A tyrosine on a strand of the target, a DUF4440 domain-containing protein, lies where a helix and a strand of this 94-residue minibinder come together.

The target sequence: MATGPGPATEANSFVQRLSQFFPDATPVRIPVRLTGKTISGKPFSERTTIEFGTAREVIFASHLPLEFADTLRLENADGSLSEDVSVVAIHYFDGNTTAVAARFKGEVANWIVKG

The starting binder: MKIFKVSIKDLGLTREEIRDILKKVARINNGDPEVSIEELPEVFQILVEFGARVIQVDDSVIAIFTITEEEAKELEEALRKELKDKDWEFRRLN

Co-folded model of the target and the binder:
Amino acid sequence: MATGPGPATEANSFVQRLSQFFPDATPVRIPVRLTGKTISGKPFSERTTIEFGTAREVIFASHLPLEFADTLRLENADGSLSEDVSVVAIHYFDGNTTAVAARFKGEVANWIVKG
Amino acid sequence: MKIFKVSIKDLGLTREEIRDILKKVARINNGDPEVSIEELPEVFQILVEFGARVIQVDDSVIAIFTITEEEAKELEEALRKELKDKDWEFRRLN
């Protein structure tokens, strides 16, 4: 490579495709745990990484069968980011992997700097 | 090339039905021989033929196209014939 980083892996390309629907999205890399219950009341937990964010939305990959308006708890490693979010967009990529955009239910200022 | 957006709000499909259709779209785009484009409802065949990236929002579908203005005219004509009186929009983003 001349001066830049090498080719990105394909691991996050579908999340990047969803971020294109959010013009204000900024790349981040914040590991988080998602917790909550499905519409049927079944509890879930998943570790993932927020790969893009706006002032009010987080965008990440998930293997959970999330649907629009599902509510989940999103927490980073040290708890400085611990917020309820609701699903606002879903992009089905392949197999069992989806890209999800979720919006903070409360007001959260400058959350990107908390990482 | 330009970026165009289609939003379709009244397909008459449940969220679950849209989800299942979009999973088939993903399989077709990945070259899965066990799924053919003819299995999709006609509106989705049009979206796939023009190379859409498609997302689900509630019980609605949003598609983004990077295509020429000539292709956009063909796409809009095809969608208008198929969608007729449904609640849909077609617009250029840039």
């Amino acid at each position: 490579m001349a001066t830049g980083p090498g080719p990105a892996t394909e691991a996050n390309s579908f999340v990047q495709r969803l971020s294109q629907f959010f013009p204000d999205a900024t790349p981040v890399r914040i590991p988080v745990r998602l917790t909550g219950k499905t519409i049927s009341g079944k509890p879930f937990s998943e570790r993932t990484t927020i790969e893009f964010g706006t002032a009010r939305e987080v965008i990440f990959a998930s293997h959970l069968p999330l649907e629009f308006a599902d509510t989940l708890r999103l927490e980073n490693a040290d708890g400085s980011l611990s917020e309820d979010v609701s699903v606002v967009a879903i992009h089905y990529f392949d197999g069992n992997t989806t890209a999800v955009a979720a919006r903070f239910k409360g007001e959260v200022a400058n959350w990107i700097v908390k990482g | 090339m330009k970026i165009f957006k289609v939003s379709i709000k009244d397909l008459g499909l449940t969220r679950e039905e849209i989800r299942d259709i979009l999973k088939k779209v993903a399989r077709i785009n990945n070259g899965d021989p066990e799924v053919s484009i003819e299995e999709l409802p006609e509106v989705f065949q049009i979206l796939v033929e023009f190379g859409a990236r498609v997302i689900q929002v509630d019980d609605s579908v949003i598609a983004i196209f990077t295509i020429t203005e000539e292709e956009a005219k063909e796409l809009e004509e095809a969608l208008r014939k198929e969608l007729k009186d449904k609640d849909w929009e077609f617009r250029r983003l840039n």

That tyrosine is Y92, and the binder surrounds it with R19, L22 and K23 from helix 1 and Q56 from strand 2. Other binder residues reach the target's helical R17, L18, Q20 and F21, and its loop residues E67 and F68. Every structure and binding change here is a computational prediction, not an observation. Each mutant carries one swap and is compared with the incumbent, the best design so far.

What would you expect from L22Y in the binder's helix 1?

Result: Expect weaker binding. L22 rests against the target's Y92, whereas the mutant cannot be placed reliably on the target. A tyrosine may be too bulky here. L22 stays.

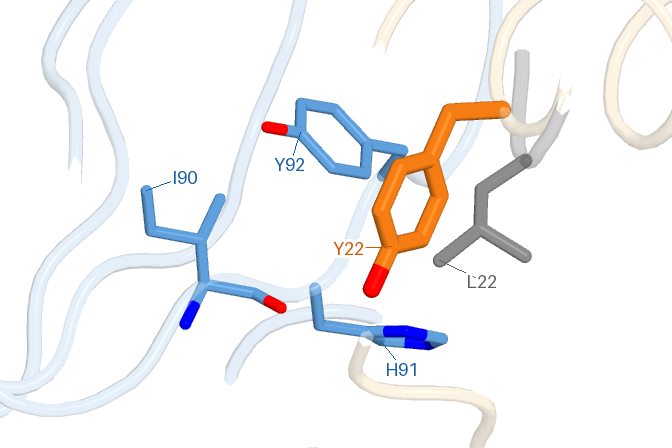
L22Y overlaid on the earlier pose, with the old side chain gray, the new one orange and target I90, H91 and Y92 blue. Each close-up shows one of several predicted models, with close polar atoms joined by dashes; the text goes by what most predictions agree on, which may be fewer bonds.

What is the predicted impact of Q56S, in strand 2?

Result: Computed binding strength decreases. Q56 pairs its backbone with the target's I90 and both touches and hydrogen-bonds to Y92. Serine is probably too short to do the same for Y92, though its pose is uncertain. Q56 stays.

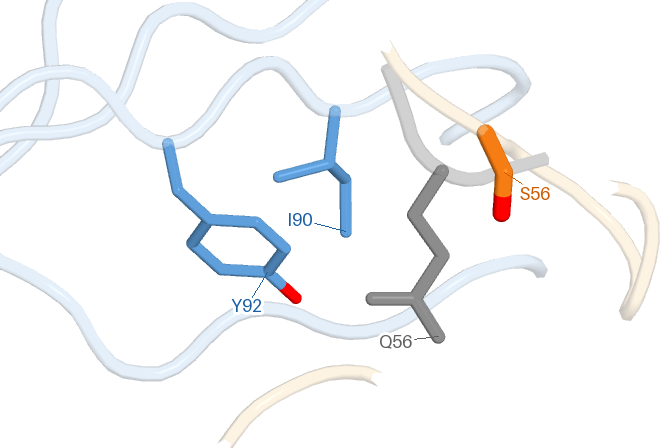
Q56S overlaid on the earlier pose, beside target I90 and Y92.

Will the modelled binder hold the target less tightly after R19Y, in helix 1?

Result: Yes, less tightly, by prediction. R19 forms a salt bridge with the target's E67 and leans on Y92. The mutant finds no convincing placement, plausibly because tyrosine has no positive charge to offer E67. R19 stays.

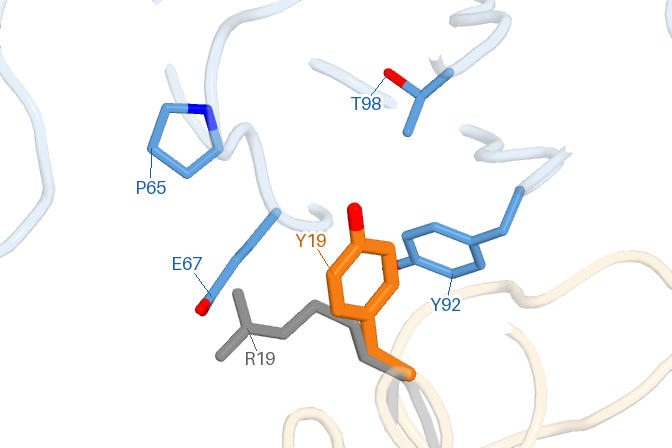
R19Y overlaid on the earlier pose, near target P65, E67, Y92 and T98.

Is I55L, in strand 2, better, worse or the same as the incumbent?

Result: Worse, as modelled. I55 nestles among the target's L18, F21 and H91, while the mutant has no dependable pose. Leucine is the same size but branches farther from the backbone, so shape seems to matter. I55 stays.

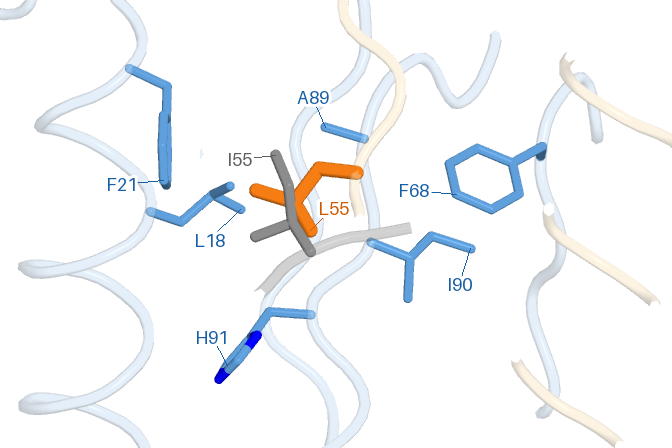
I55L among target residues including L18, F21 and H91.

Does Q56I, in strand 2, compromise predicted binding?

Result: Yes, it is expected to. Isoleucine's side chain cannot replace glutamine's hydrogen bond to the target's Y92, a possible cause, although the mutant's contacts are too uncertain to read. The starting design remains the incumbent.

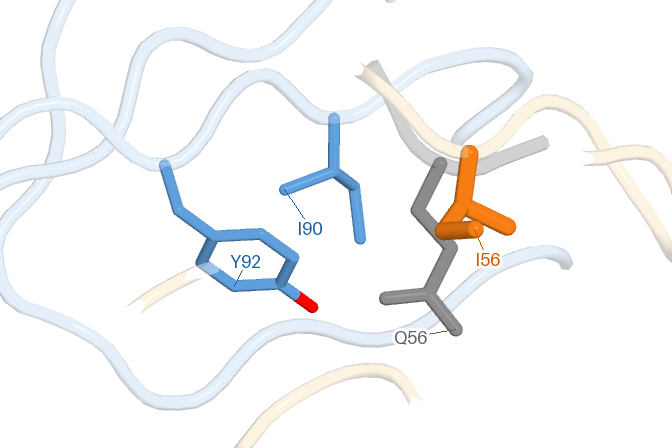
Q56I overlaid on the earlier pose, beside target I90 and Y92.

What would you expect from D58G, in the loop after strand 2?

Result: Expect stronger binding. D58 lies against the target's F68, which glycine only grazes, but the binder's R15 now reaches F68 and its V57 meets the target's A89. Removing a charge beside an aromatic ring, or loosening the loop, may let these residues settle in. This mutant becomes the incumbent.

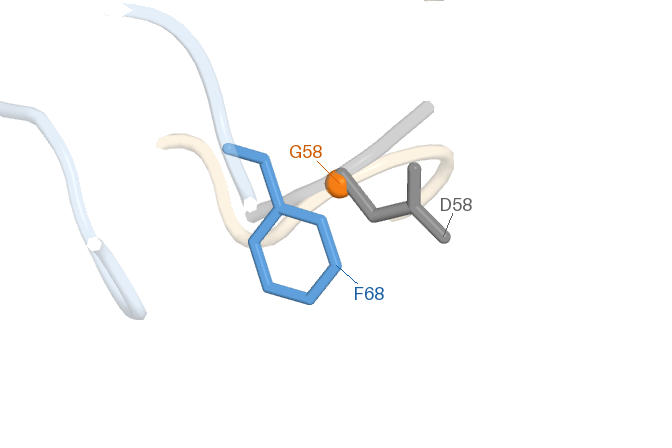
D58G beside target F68.

How does I62M, in strand 3, affect modelled binding?

Result: Predicted binding strength increases. Both side chains touch the target's F21, and the binder's V57 loses its contact with A89, so the contacts alone do not explain the gain. Flexible methionine may fit the ring more comfortably. I62M joins D58G in the incumbent.

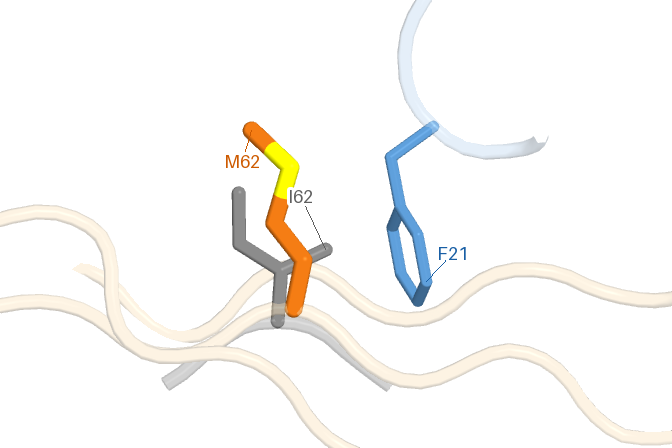
I62M beside target F21.

Will the modelled grip loosen after I64V, also in strand 3?

Result: Yes, looser binding is predicted. I64 touches the target's Q20 and F21, while valine, one carbon smaller, reaches only F21. That lost reach is the likely cost. I64 stays.

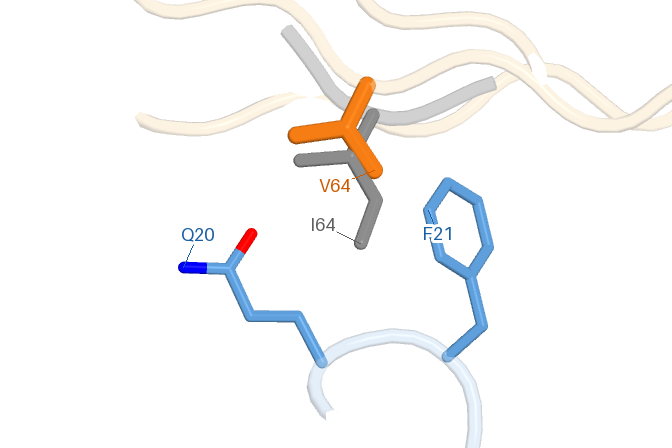
I64V beside target Q20 and F21.

Is R19E, in helix 1, better, worse or the same?

Result: Far worse, by prediction. The swap replaces the salt-bridge partner of the target's E67 with another acid, and no reliable pose emerges. Tyrosine only removes the positive charge, whereas glutamate reverses it, so repulsion may explain the larger loss. R19 stays.

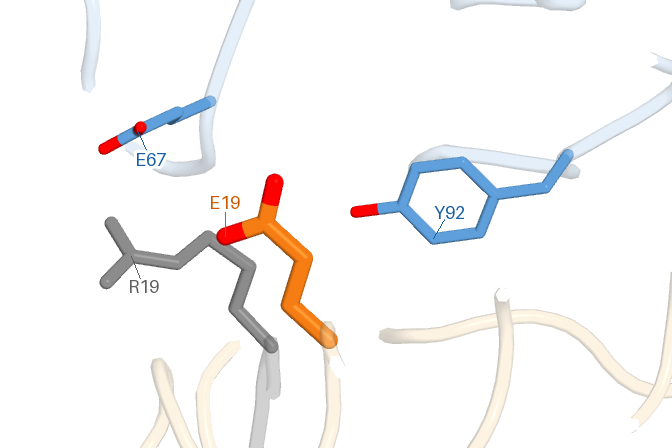
R19E beside target E67 and Y92.

Does I55V, in strand 2, compromise computed binding?

Result: Yes, predicted binding suffers. Valine meets the same target residues as isoleucine, L18, F21 and H91, so no missing partner explains it. It keeps the branch near the backbone but presumably fills the space less fully. I55 stays.

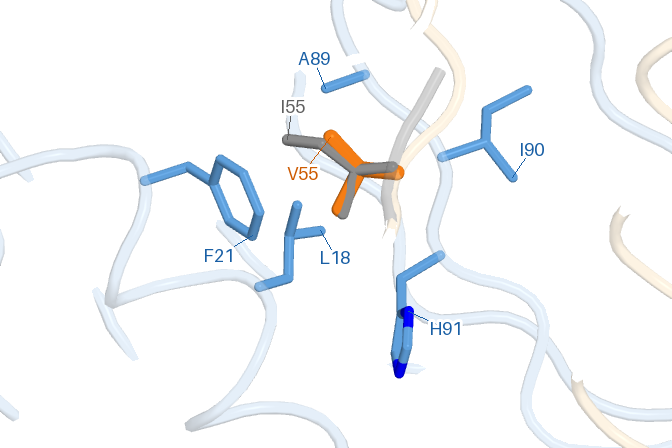
I55V among target residues including L18, F21 and H91.

What would you expect from I55Y at the same position?

Result: Expect much weaker binding. The mutant has no trustworthy placement. Tyrosine probably overfills the space between the target's L18, F21 and H91, which, given leucine and valine, appears selective for both size and shape. I55 stays.

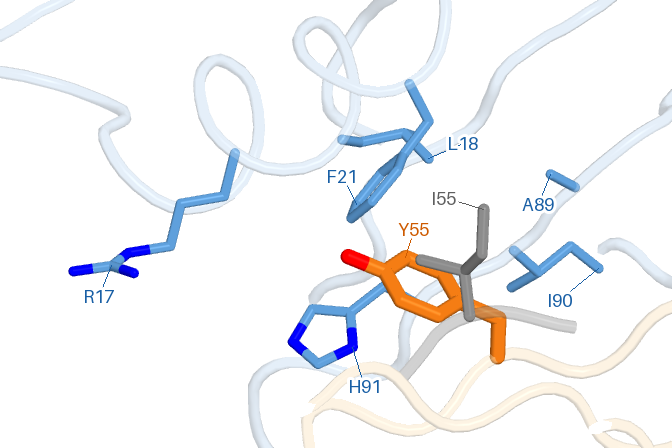
I55Y among target residues including R17, L18, F21 and H91.

What is the predicted impact of R53N, in strand 2?

Result: Computed binding strength increases greatly. R53 hydrogen-bonds to the target's Q20 but lies against R17, positive charge beside positive charge. Asparagine keeps both partners, adds hydrogen bonds to the target's H91 and R17 backbone, and touches F21. Relief of repulsion and these new contacts probably outweigh the lost backbone hydrogen bond from the binder's V54 to H91. R53N joins the incumbent.

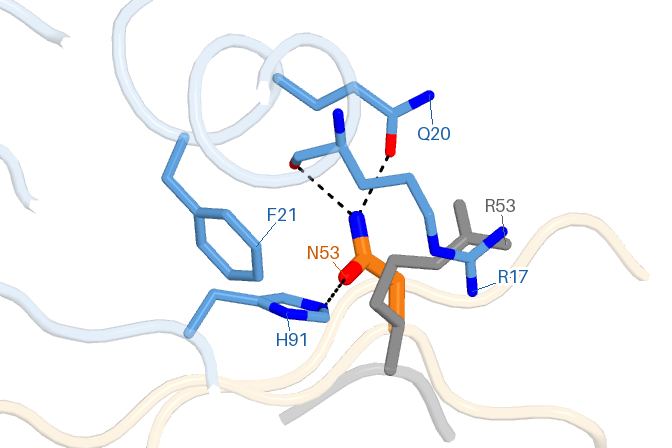
R53N among target R17, Q20, F21 and H91.

Will the modelled binder hold less tightly if Q56I is made in this incumbent?

Result: Yes, less tightly, as computed. Isoleucine contacts the target's L18, F21, I90 and H91, but the hydrogen bonds to I90 and Y92 disappear. The binder's V54 gains contacts while its N53 loses hold of the target's R17 and F21. The strand seems to shift, with new packing failing to repay the lost bonds. Q56 stays.

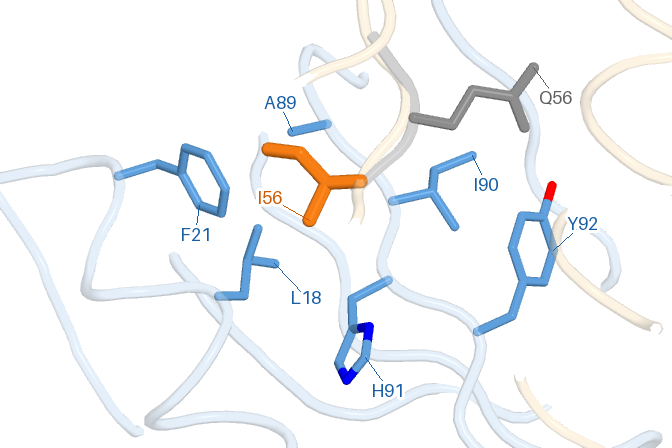
Q56I among target residues including L18, F21, I90, H91 and Y92.

Is K23T, in helix 1, better, worse or the same?

Result: About the same, by prediction. K23 lies along the target's Y92 and threonine scarcely reaches it, which suggests that this contact contributes little. The incumbent keeps K23.

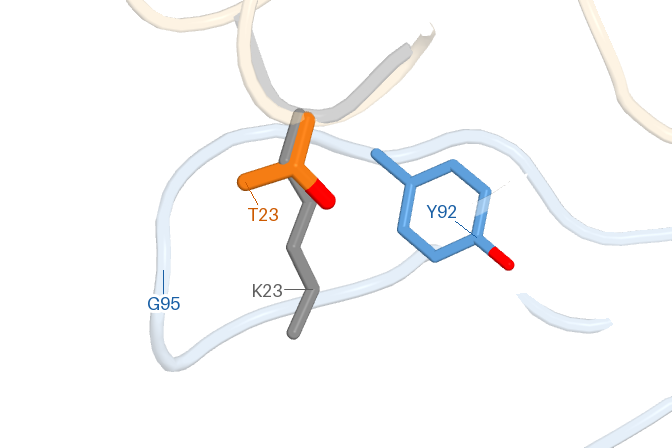
K23T near target Y92 and G95.

Does A26L, in helix 1, compromise predicted binding?

Result: Yes, modelled binding weakens. A26 sits against the target's Y92 and F93. Leucine keeps F93 and reaches F14 and D94 but leaves Y92, and the binder's N30 loses its hydrogen bond to the F93 backbone. The extra bulk may push the helix out of position. A26 stays.

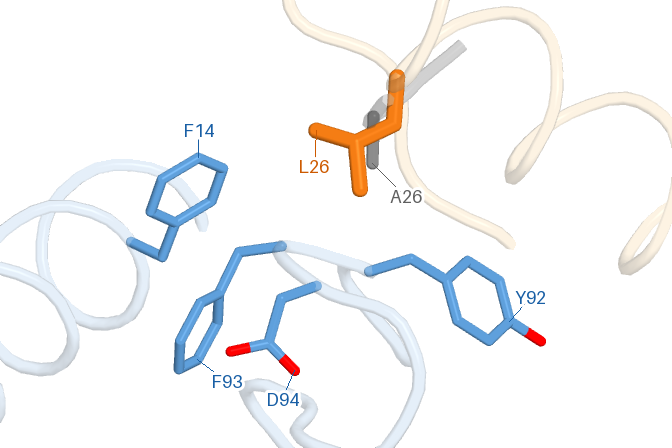
A26L among target F14, Y92, F93 and D94.

What would you expect from I3T, in strand 1?

Result: Expect roughly unchanged binding. Neither side chain makes lasting contact with the target, which probably explains the indifference. The swap is not carried forward.

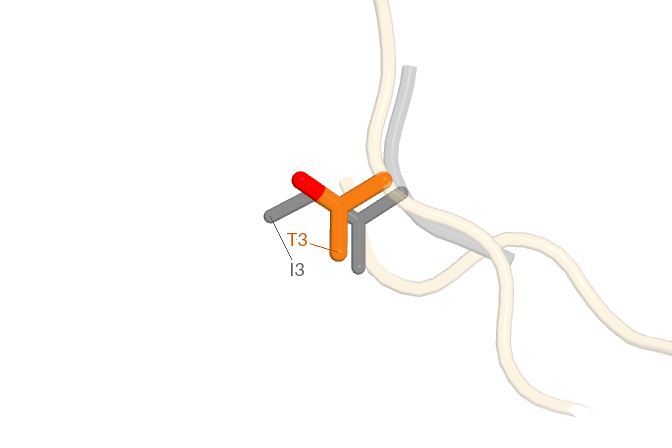
I3T, with no target residue near enough to draw.

How does L22F, in helix 1, affect modelled binding?

Result: Predicted binding strength falls sharply. Phenylalanine still touches the target's Y92, and the binder's E16 no longer sits near the like-charged E67, so the contacts do not explain the fall. Together with L22Y, it suggests that an aromatic ring fits poorly here. L22 stays.

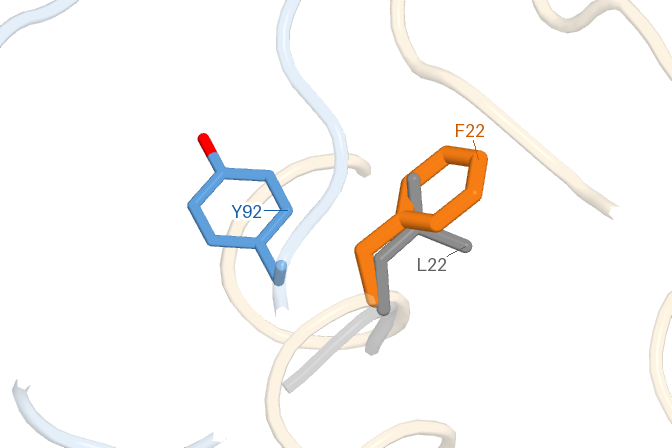
L22F beside target Y92.

The best design overall carries R53N, D58G and I62M. It has a confidently modelled interface and is predicted to bind far better than the start.

Its sequence: MKIFKVSIKDLGLTREEIRDILKKVARINNGDPEVSIEELPEVFQILVEFGANVIQVGDSVMAIFTITEEEAKELEEALRKELKDKDWEFRRLN

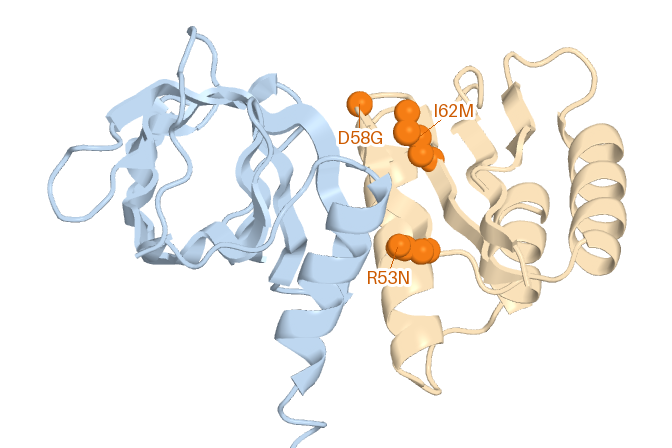
The final complex, with the target pale blue, the binder pale orange and the side chains that differ from the start as orange spheres.

So what does this target want from a binder? Along helix 1, the predictions favor a positive R19 to pair with the target's E67, an aliphatic L22 against Y92, and a small A26 that lets N30 reach the F93 backbone. On strand 2, they favor a neutral, hydrogen-bonding N53 beside the target's R17, isoleucine at 55 among L18, F21 and H91, and Q56 bonded to I90 and Y92. They also prefer glycine at loop position 58, with hydrophobic M62 and I64 covering the target's F21. Binder positions 3 and 23 tolerate threonine.

The predictions argue most strongly against an acid at binder position 19, arginine at 53, and aromatic rings at 22 or 55. They also disfavor tyrosine at 19, added bulk at 26, leucine at 55, trimming 55 or 64 to valine, and trading Q56 for a short or purely hydrophobic side chain.